A tryptophan on a loop of the target lay within reach of a second tryptophan and a phenylalanine from a nearby helix, giving the site a distinctly aromatic character. The target was a methyltransferase domain-containing protein from Actinomycetes, and its partner was a three-helix minibinder of 63 residues. All structures and binding effects described here were predicted by computation, and none should be taken as an experimental finding.

Target sequence: MTASPAPEQLPEPAQFWEHAYSDSTRVWSGRPNESLVFAASPLRPGRALDLACGEGADAIWLARRGWTVTGVDISPSATRRARKGAEDAGLTPAQCRFITADLSQWSGDGTFDLVSSCFMHSPVALDRTSILRRMAQLVAPAGHLLVISHGAMPPWAPIVHGHRPFIPEDQVAELALDPQLWAITLDTRRPRQVTTPEGQDFILEDAVTVFQRL

Starting binder sequence: LKPGQKLVTAKEFFDYFDVFMDMIKNGSSVSSIYSKLEEVEKEIAEFQFEVLYNAVYHFIYSN

Co-folded model of the target and the binder:
């Protein structure tokens, strides 16, 4: 891949995400991702790591289900909102804590029974596969890595000539985790209904993949 | 650069990005948002538009 143009012509990842979150209004819905609820509900709670946790809705949901959660996001505005949301939900920092860090450089500490990545996509430079492979090392034996991404582009979405979103074609093939060390316990596509504020309904597709460390 | 396109600064990029975030927040239709994307595609450098397009897609469809 060729190098990016001069930095002043594209924002740096931390600058982009802090800008996105620093506006005073909530960026995301405040509800947990349906596919996370689906894939994580059958798991026995333990320690969870929520990668690129944003404003914390997924982390807070996990914590309310009995997980001890660490959320990580590059944006200090996002983690500040996440901490406030957890406090408002009656959670203690021991139940749900948030770290502001760049996952490209964050090593993590300890092990987790669940590592989750929900829609960890960035329009600015992010080596998602490298990050996910490193974070997989933090999964305890018998623990799980849960990866939720956009599925196929909706057929009704207009194609702006030559430009397509980056959607993982095959999350199993992309991560290429060693099958002697990892089992695939789920690899499926799920429809997700979204209703916009103007009342328009869309059916989107989520790609849901769960790996278990053997 | 194609005719009519310009290389924008990071500040100008955020100005474009904020237009789309306001449209999303205010409940603009997806067709209106994509029409605006088609307009902006003609105004800025391709690599900057690619980042903007993917940002808009992410913020529309990741909720």
């Amino acid at each position: 891949m060729t190098a990016s143009p001069a930095p002043e012509q594209l924002p740096e990842p931390a600058q982009f995400w802090e800008h996105a979150y620093s506006d005073s209004t909530r960026v995301w819905s405040g509800r947990p991702n349906e596919s996370l609820v689906f894939a994580a509900s059958p798991l026995r709670p333990g320690r969870a790591l929520d990668l690129a946790c944003g404003e914390g809705a997924d982390a807070i949901w996990l914590a309310r289900r009995g997980w001890t959660v660490t959320g990580v996001d590059i944006s200090p505005s996002a983690t500040r909102r996440a901490r406030k949301g957890a406090e408002d939900a009656g959670l203690t920092p021991a139940q749900c804590r948030f770290i502001t860090a760049d996952l490209s450089q964050w090593s993590g500490d300890g092990t987790f029974d669940l590592v989750s990545s929900c829609f960890m996509h960035s329009p600015v430079a992010l080596d998602r596969t490298s990050i996910l492979r490193r974070m997989a090392q933090l999964v305890a034996p018998a623990g799980h890595l849960l990866v939720i991404s956009h599925g196929a582009m909706p057929p009704w979405a207009p194609i702006v000539h030559g430009h397509r979103p980056f959607i993982p074609e095959d999350q199993v093939a992309e991560l290429a985790l060693d099958p002697q060390l990892w089992a695939i316990t789920l690899d499926t596509r799920r429809p997700r209904q979204v209703t916009t504020p103007e009342g328009q309904d869309f059916i989107l597709e989520d790609a849901v993949t769960v790996f278990q460390r053997l | 650069l194609k005719p009519g396109q310009k290389l924008v600064t990071a500040k100008e990029f955020f100005d474009y990005f904020d237009v789309f975030m306001d449209m999303i927040k205010n409940g603009s239709s997806v067709s209106s948002i994509y029409s605006k994307l088609e307009e902006v595609e003609k105004e800025i450098a391709e690599f900057q538009f690619e980042v903007l397009y993917n940002a808009v897609y992410h913020f529309i469809y990741s909720n």

The loop tryptophan was Trp28, and its helical companions were Trp17 and Phe16. The binder's third helix lay against them and reached the target's Pro123, His163 and Pro165. Its first helix ran along the target from Glu8 to Ala20, while its second met the loop bearing Pro158 and Val160. Each round edited the best design so far, called the template, which at first was the starting binder.

Round 1 tested Asn54Asp in the third helix, where the asparagine had hydrogen-bonded to the backbone of the target's Phe166. Carrying this edit, the binder was predicted to bind much like the template. The aspartate hydrogen-bonded to the target's His163 and rested on Pro165. One polar contact had apparently substituted for another, and the template stayed.

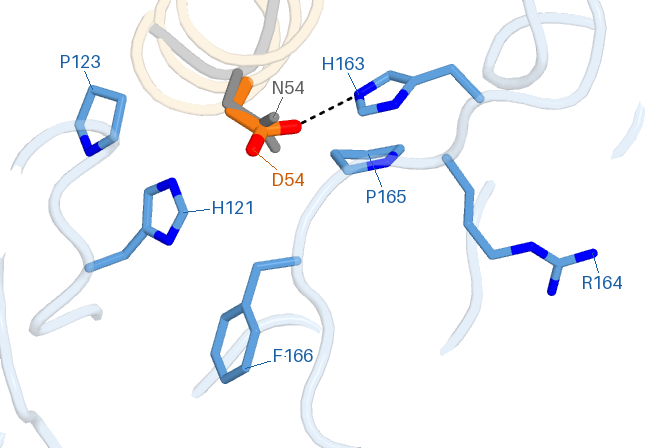
Asn54Asp near His163, Pro165 and Phe166, with the old side chain in gray, the new one in orange and target residues in blue. In every panel, a dashed line is a polar contact in that particular model; the text goes by what most predictions agree on, which may be fewer bonds.

Round 2 introduced Glu41Ile in the second helix, replacing a glutamate that only grazed the target's Val160, His161 and His163. This polar-to-hydrophobic edit left predicted binding essentially as it was. The isoleucine leaned on His161, while the binder's Glu38 gained a hydrogen bond to that histidine and its Tyr61 reached the target's Trp156. These additions may have been too peripheral to matter, and the edit was set aside.

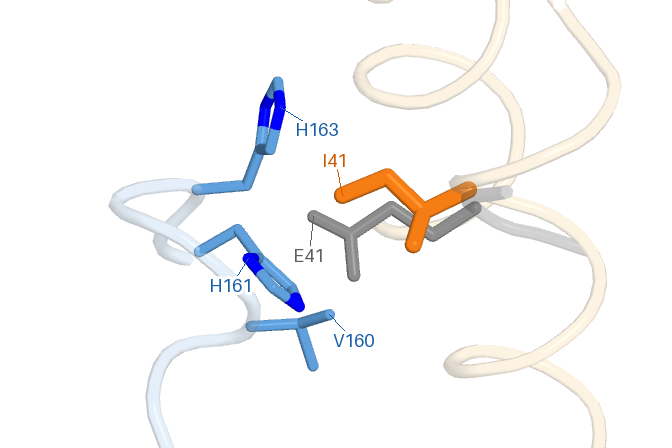
Glu41Ile beside the target's Val160, His161 and His163.

Round 3 replaced the same lightly engaged glutamate through Glu41Thr. This edit had a neutral influence on modelled binding and was not kept. Threonine also settled against the target's His161, and the binder's Tyr53 hydrogen-bonded to the backbone of Pro158. Since charged, hydrophobic and small polar side chains fared alike, the position probably contributed little.

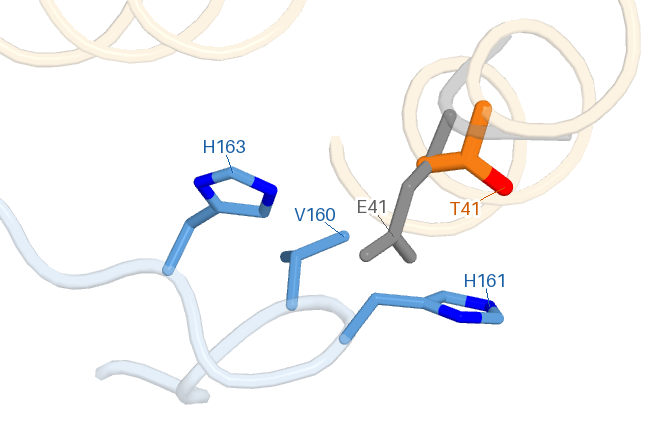
Glu41Thr with target residues Val160, His161 and His163.

Round 4 made the edit Gln48Thr in the third helix, where glutamine had hydrogen-bonded to the backbone of the target's Gln9. Set against the template, the variant was predicted to be an equivalent binder. Threonine hydrogen-bonded to the target's Glu8 and touched Leu10. The binder's Val8 gained a backbone pairing with Gln9, but its Ala10 lost one with Glu8. The contacts seemed to have been rearranged without net benefit, and the template stood.

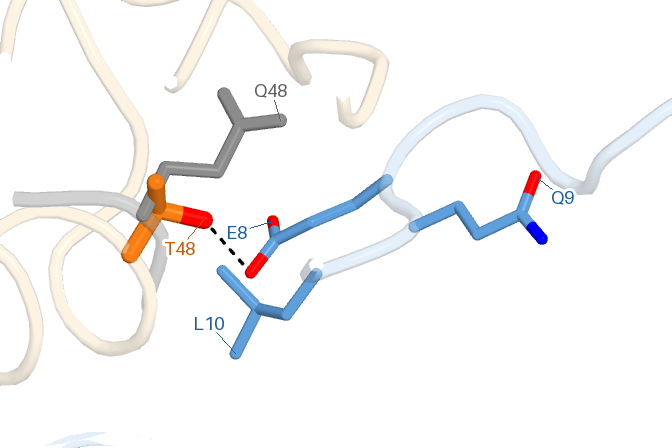
Gln48Thr alongside the target's Glu8, Gln9 and Leu10.

Round 5 brought Asp18Asn to the first helix, where the aspartate had formed a hydrogen bond with the target's His19. Following this edit, the target was expected to be bound about as well as by the template. Asparagine, similar in shape but neutral, preserved the bond, suggesting that the negative charge was dispensable. Asp18 was retained.

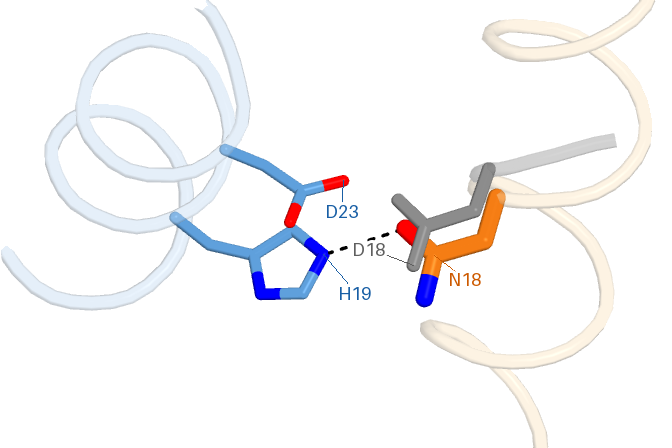
Asp18Asn near the target's His19 and Asp23.

Round 6 tested Glu38Gln at a second-helix glutamate that had rested on the target's Val160. With this edit, the binder was computed to bind like the template, which remained in place. Glutamine made no lasting contact with the target, and the binder's Asn54 lost its bond to Phe166, while its Tyr61 picked up Trp156. The original touch on Val160 was probably worth little.

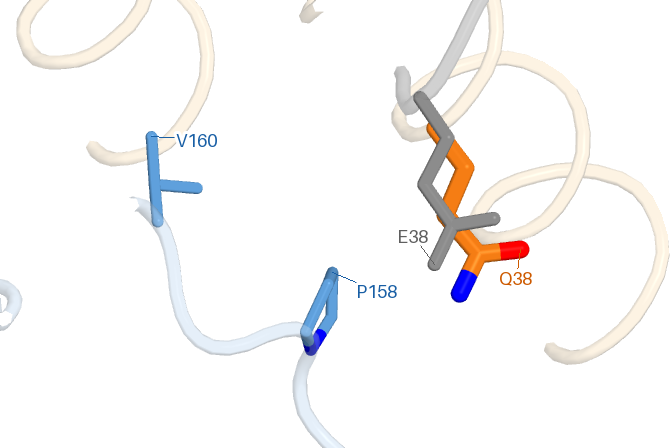
Glu38Gln near the target's Pro158 and Val160.

Round 7 introduced Phe13Trp in the first helix, where phenylalanine had lain against the target's Pro11 and Phe16. Enlarging the aromatic ring left predicted binding about the same. Tryptophan met the same partners, so there appeared to be room for its bulk but little reward for it. The edit was not adopted.

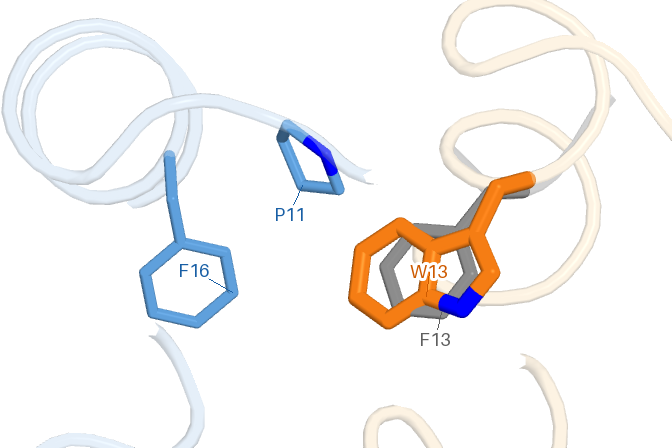
Phe13Trp against the target's Pro11 and Phe16.

Round 8 made the edit Phe17Arg, one helical turn farther along, where the ring had nestled against the target's Phe16, His19 and Ala20. This edit strongly disfavored predicted binding and was discarded. The variant could not be placed reliably on the target, so no new contacts could be assigned. A likely explanation was that a flexible, charged side chain could not replace a ring on this largely nonpolar patch, where shedding water from a charge would be costly.

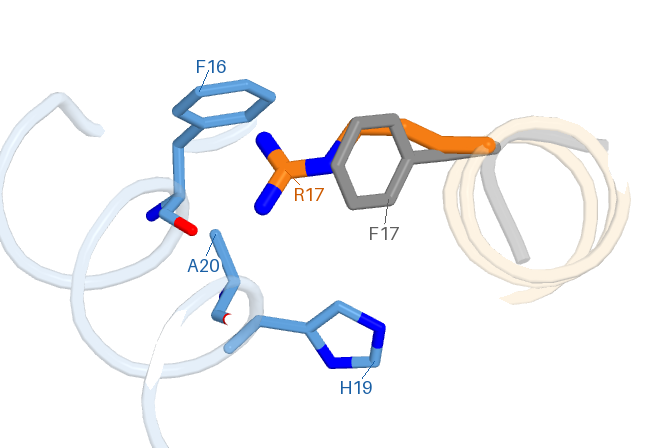
Phe17Arg laid onto the earlier design's pose, with the target's Phe16, His19 and Ala20.

Round 9 tested Tyr61Glu near the end of the third helix. The tyrosine had touched the target's Leu204, and its backbone had hydrogen-bonded to Arg192. Compared with the template, the variant was a weaker binder in the prediction, and it was dropped. Glutamate formed a salt bridge with Arg192 and touched His150, and the first helix gained contacts with the target's Thr25 and Arg26. However, the Leu204 contact vanished, and the binder's His58 and Phe59 lost Trp28 and Val27, respectively. The salt bridges and other new contacts apparently could not repay the lost packing.

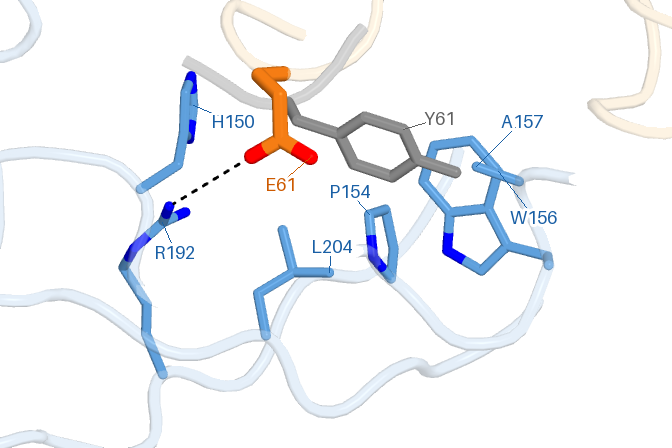
Tyr61Glu among the target's His150, Trp156, Arg192 and Leu204.

Round 10 introduced Gly27Ala in the loop after the first helix, where glycine had only brushed the target's Pro197 and Glu198. After this edit, the target was predicted to be held as well as by the template. Alanine remained just as marginal, although the binder's Tyr53 gained a hydrogen bond to the backbone of His163. The added methyl group seemed to find little to bury, and glycine stayed.

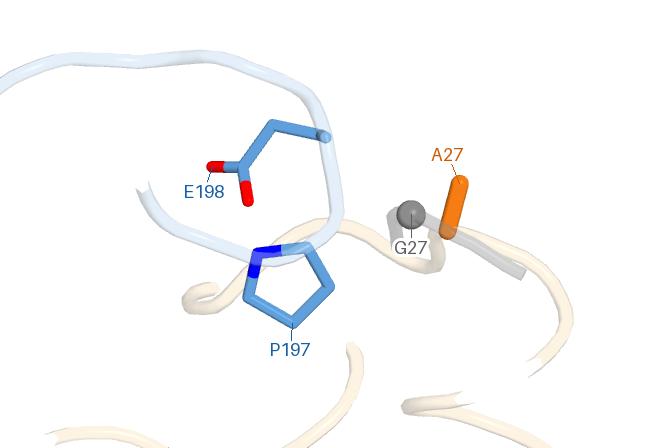
Gly27Ala near the target's Pro197 and Glu198.

Round 11 returned to the asparagine that bonded to the backbone of the target's Phe166, this time with Asn54Leu. Carrying leucine, the binder was expected to bind like the template, and the edit was not kept. The new side chain lay against the target's Pro123 and Pro165, while the binder's Tyr53 lost Pro165. Together with the aspartate result, this suggested that similarly sized side chains could serve here through either hydrogen bonding or nonpolar packing.

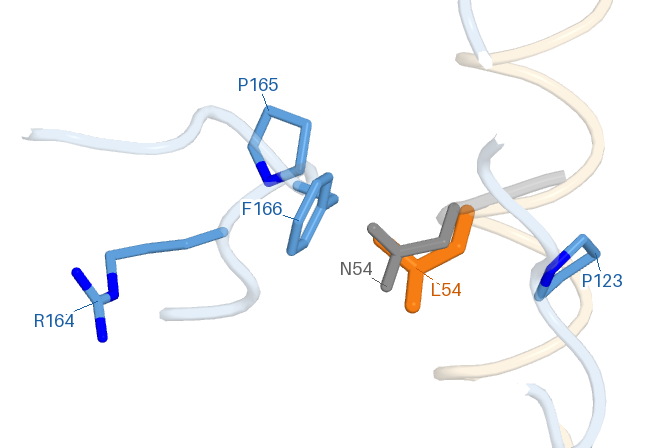
Asn54Leu with the target's Pro123, Pro165 and Phe166.

Round 12 made the edit His58Met in the third helix, where histidine had sat against the target's Trp17 and Trp28. This exchange of a polar ring for a flexible thioether strengthened predicted binding, and the variant became the template. Methionine kept Trp17 and touched Pro123 in place of Trp28. The binder's Ile60 gained Pro197, although its Asn54, Tyr57 and Phe59 lost contacts with Phe166, His150 and Phe16, respectively. Methionine plausibly conformed better to this hydrophobic recess, with no ring nitrogens needing hydrogen-bond partners.

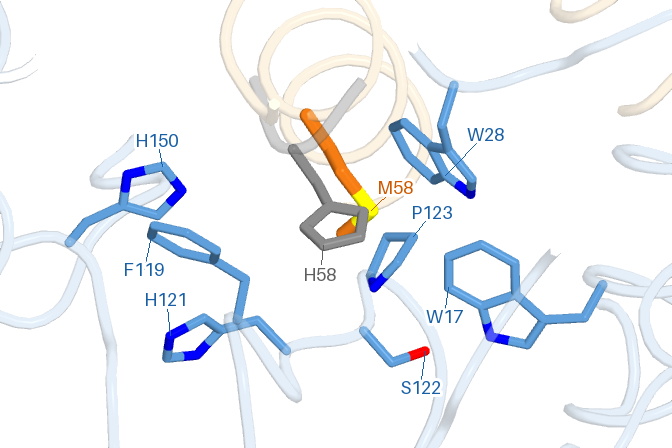
His58Met among the target's Trp17, Trp28, His121 and Pro123.

Round 13 added Phe14Leu to the Met58 template, replacing a first-helix ring that had touched the target's Pro11, Gln15, Phe16 and His19. The edit favored modelled binding and was carried forward. Leucine retained these partners except Phe16. The binder's Ala10 now reached the target's Leu10 and Pro11, and its Phe13 traded Phe16 for Leu10, while Ile60 lost Pro197. The smaller side chain may have let the helix settle more comfortably against this stretch of the target.

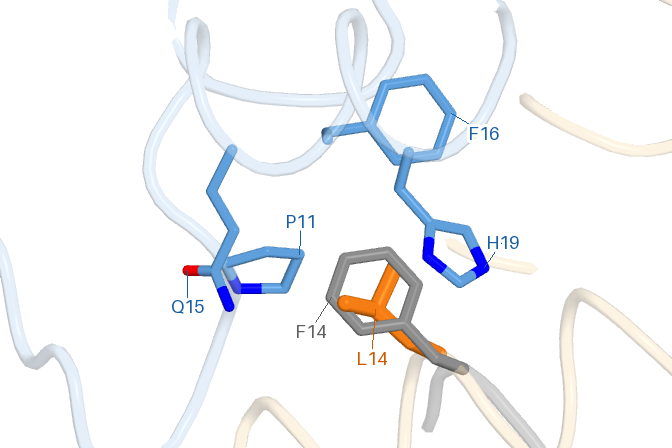
Phe14Leu beside the target's Pro11, Gln15, Phe16 and His19.

Round 14 tested Phe13Ile on the template bearing Met58 and Leu14, in which the phenylalanine lay on the target's Leu10 and Pro11. Set against that template, the variant was a stronger predicted binder and took its place. Isoleucine had the same partners, so its own contacts did not explain the gain. Elsewhere, the binder's Leu14 reached Phe16, Tyr57 regained His150 and Met58 touched His121, while contacts with Leu10, His163 and Arg164 were lost by other binder residues. A compact side chain may have eased the overall fit, consistent with tryptophan having brought no gain on the earlier template.

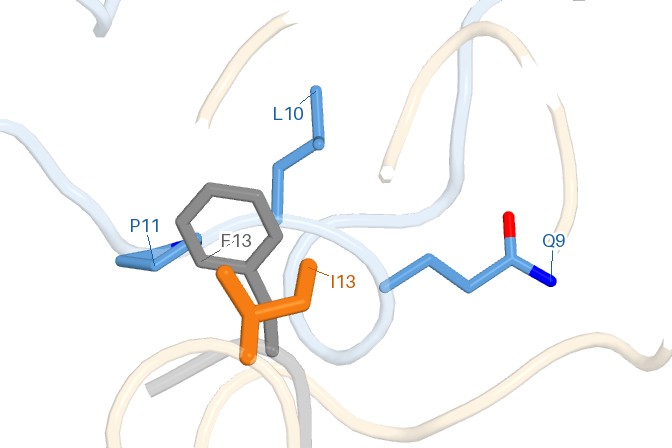
Phe13Ile next to the target's Gln9, Leu10 and Pro11.

Round 15 introduced Tyr61Val, where tyrosine still touched the target's Leu204 and bonded through its backbone to Arg192. Following this edit, the target was computed to be bound about as well as by the template, which was retained. Valine lay against Pro154, Trp156 and Leu204. The binder's Tyr34 also reached Trp156, while its Tyr57 and Ser62 lost His150. Valine's acceptability, beside the poorer result for glutamate, suggested that nonpolar contact mattered here more than an aromatic ring.

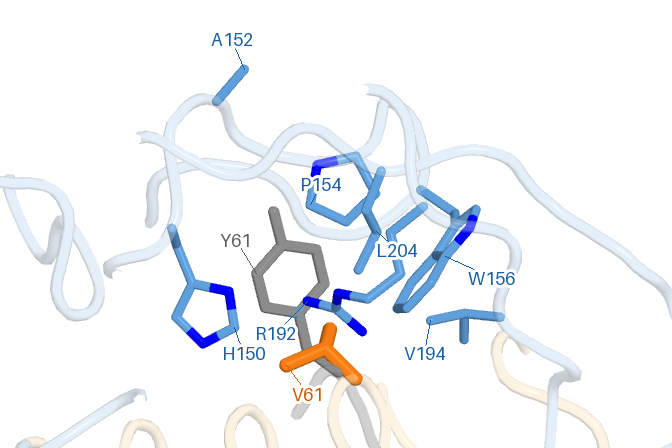
Tyr61Val among the target's Pro154, Trp156, Arg192 and Leu204.

The best design overall was the one from round 14, combining His58Met, Phe14Leu and Phe13Ile. It was predicted to bind far better than the starting binder, and its interface was modelled with confidence.

Final binder sequence: LKPGQKLVTAKEILDYFDVFMDMIKNGSSVSSIYSKLEEVEKEIAEFQFEVLYNAVYMFIYSN

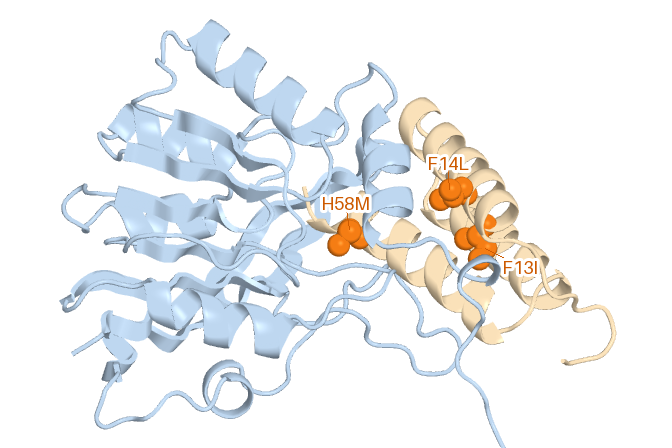
The whole final complex, with the target in pale blue, the binder in pale orange and side chains differing from the start as orange spheres.

Taken together, the predictions favored well-fitted nonpolar side chains on this target. On the binder's first helix, they favored compact aliphatic residues at positions 13 and 14, against the target's stretch from Leu10 to His19, with Phe17 retained on Phe16, His19 and Ala20. On the third helix, they favored methionine at position 58, which in the final model lay among the target's Trp17, Trp28, His121, Pro123 and Phe166. The binder's Tyr53, Tyr57 and Phe59 supplied further packing, though they were never edited, and position 61 accepted either tyrosine or valine against the target's Leu204.

Binder positions 18, 27, 38, 41, 48 and 54 tolerated the alternatives tried without gaining from them. What the predictions disfavored was charge in place of nonpolar packing: arginine at position 17 above all, and glutamate at position 61 even with a salt bridge available.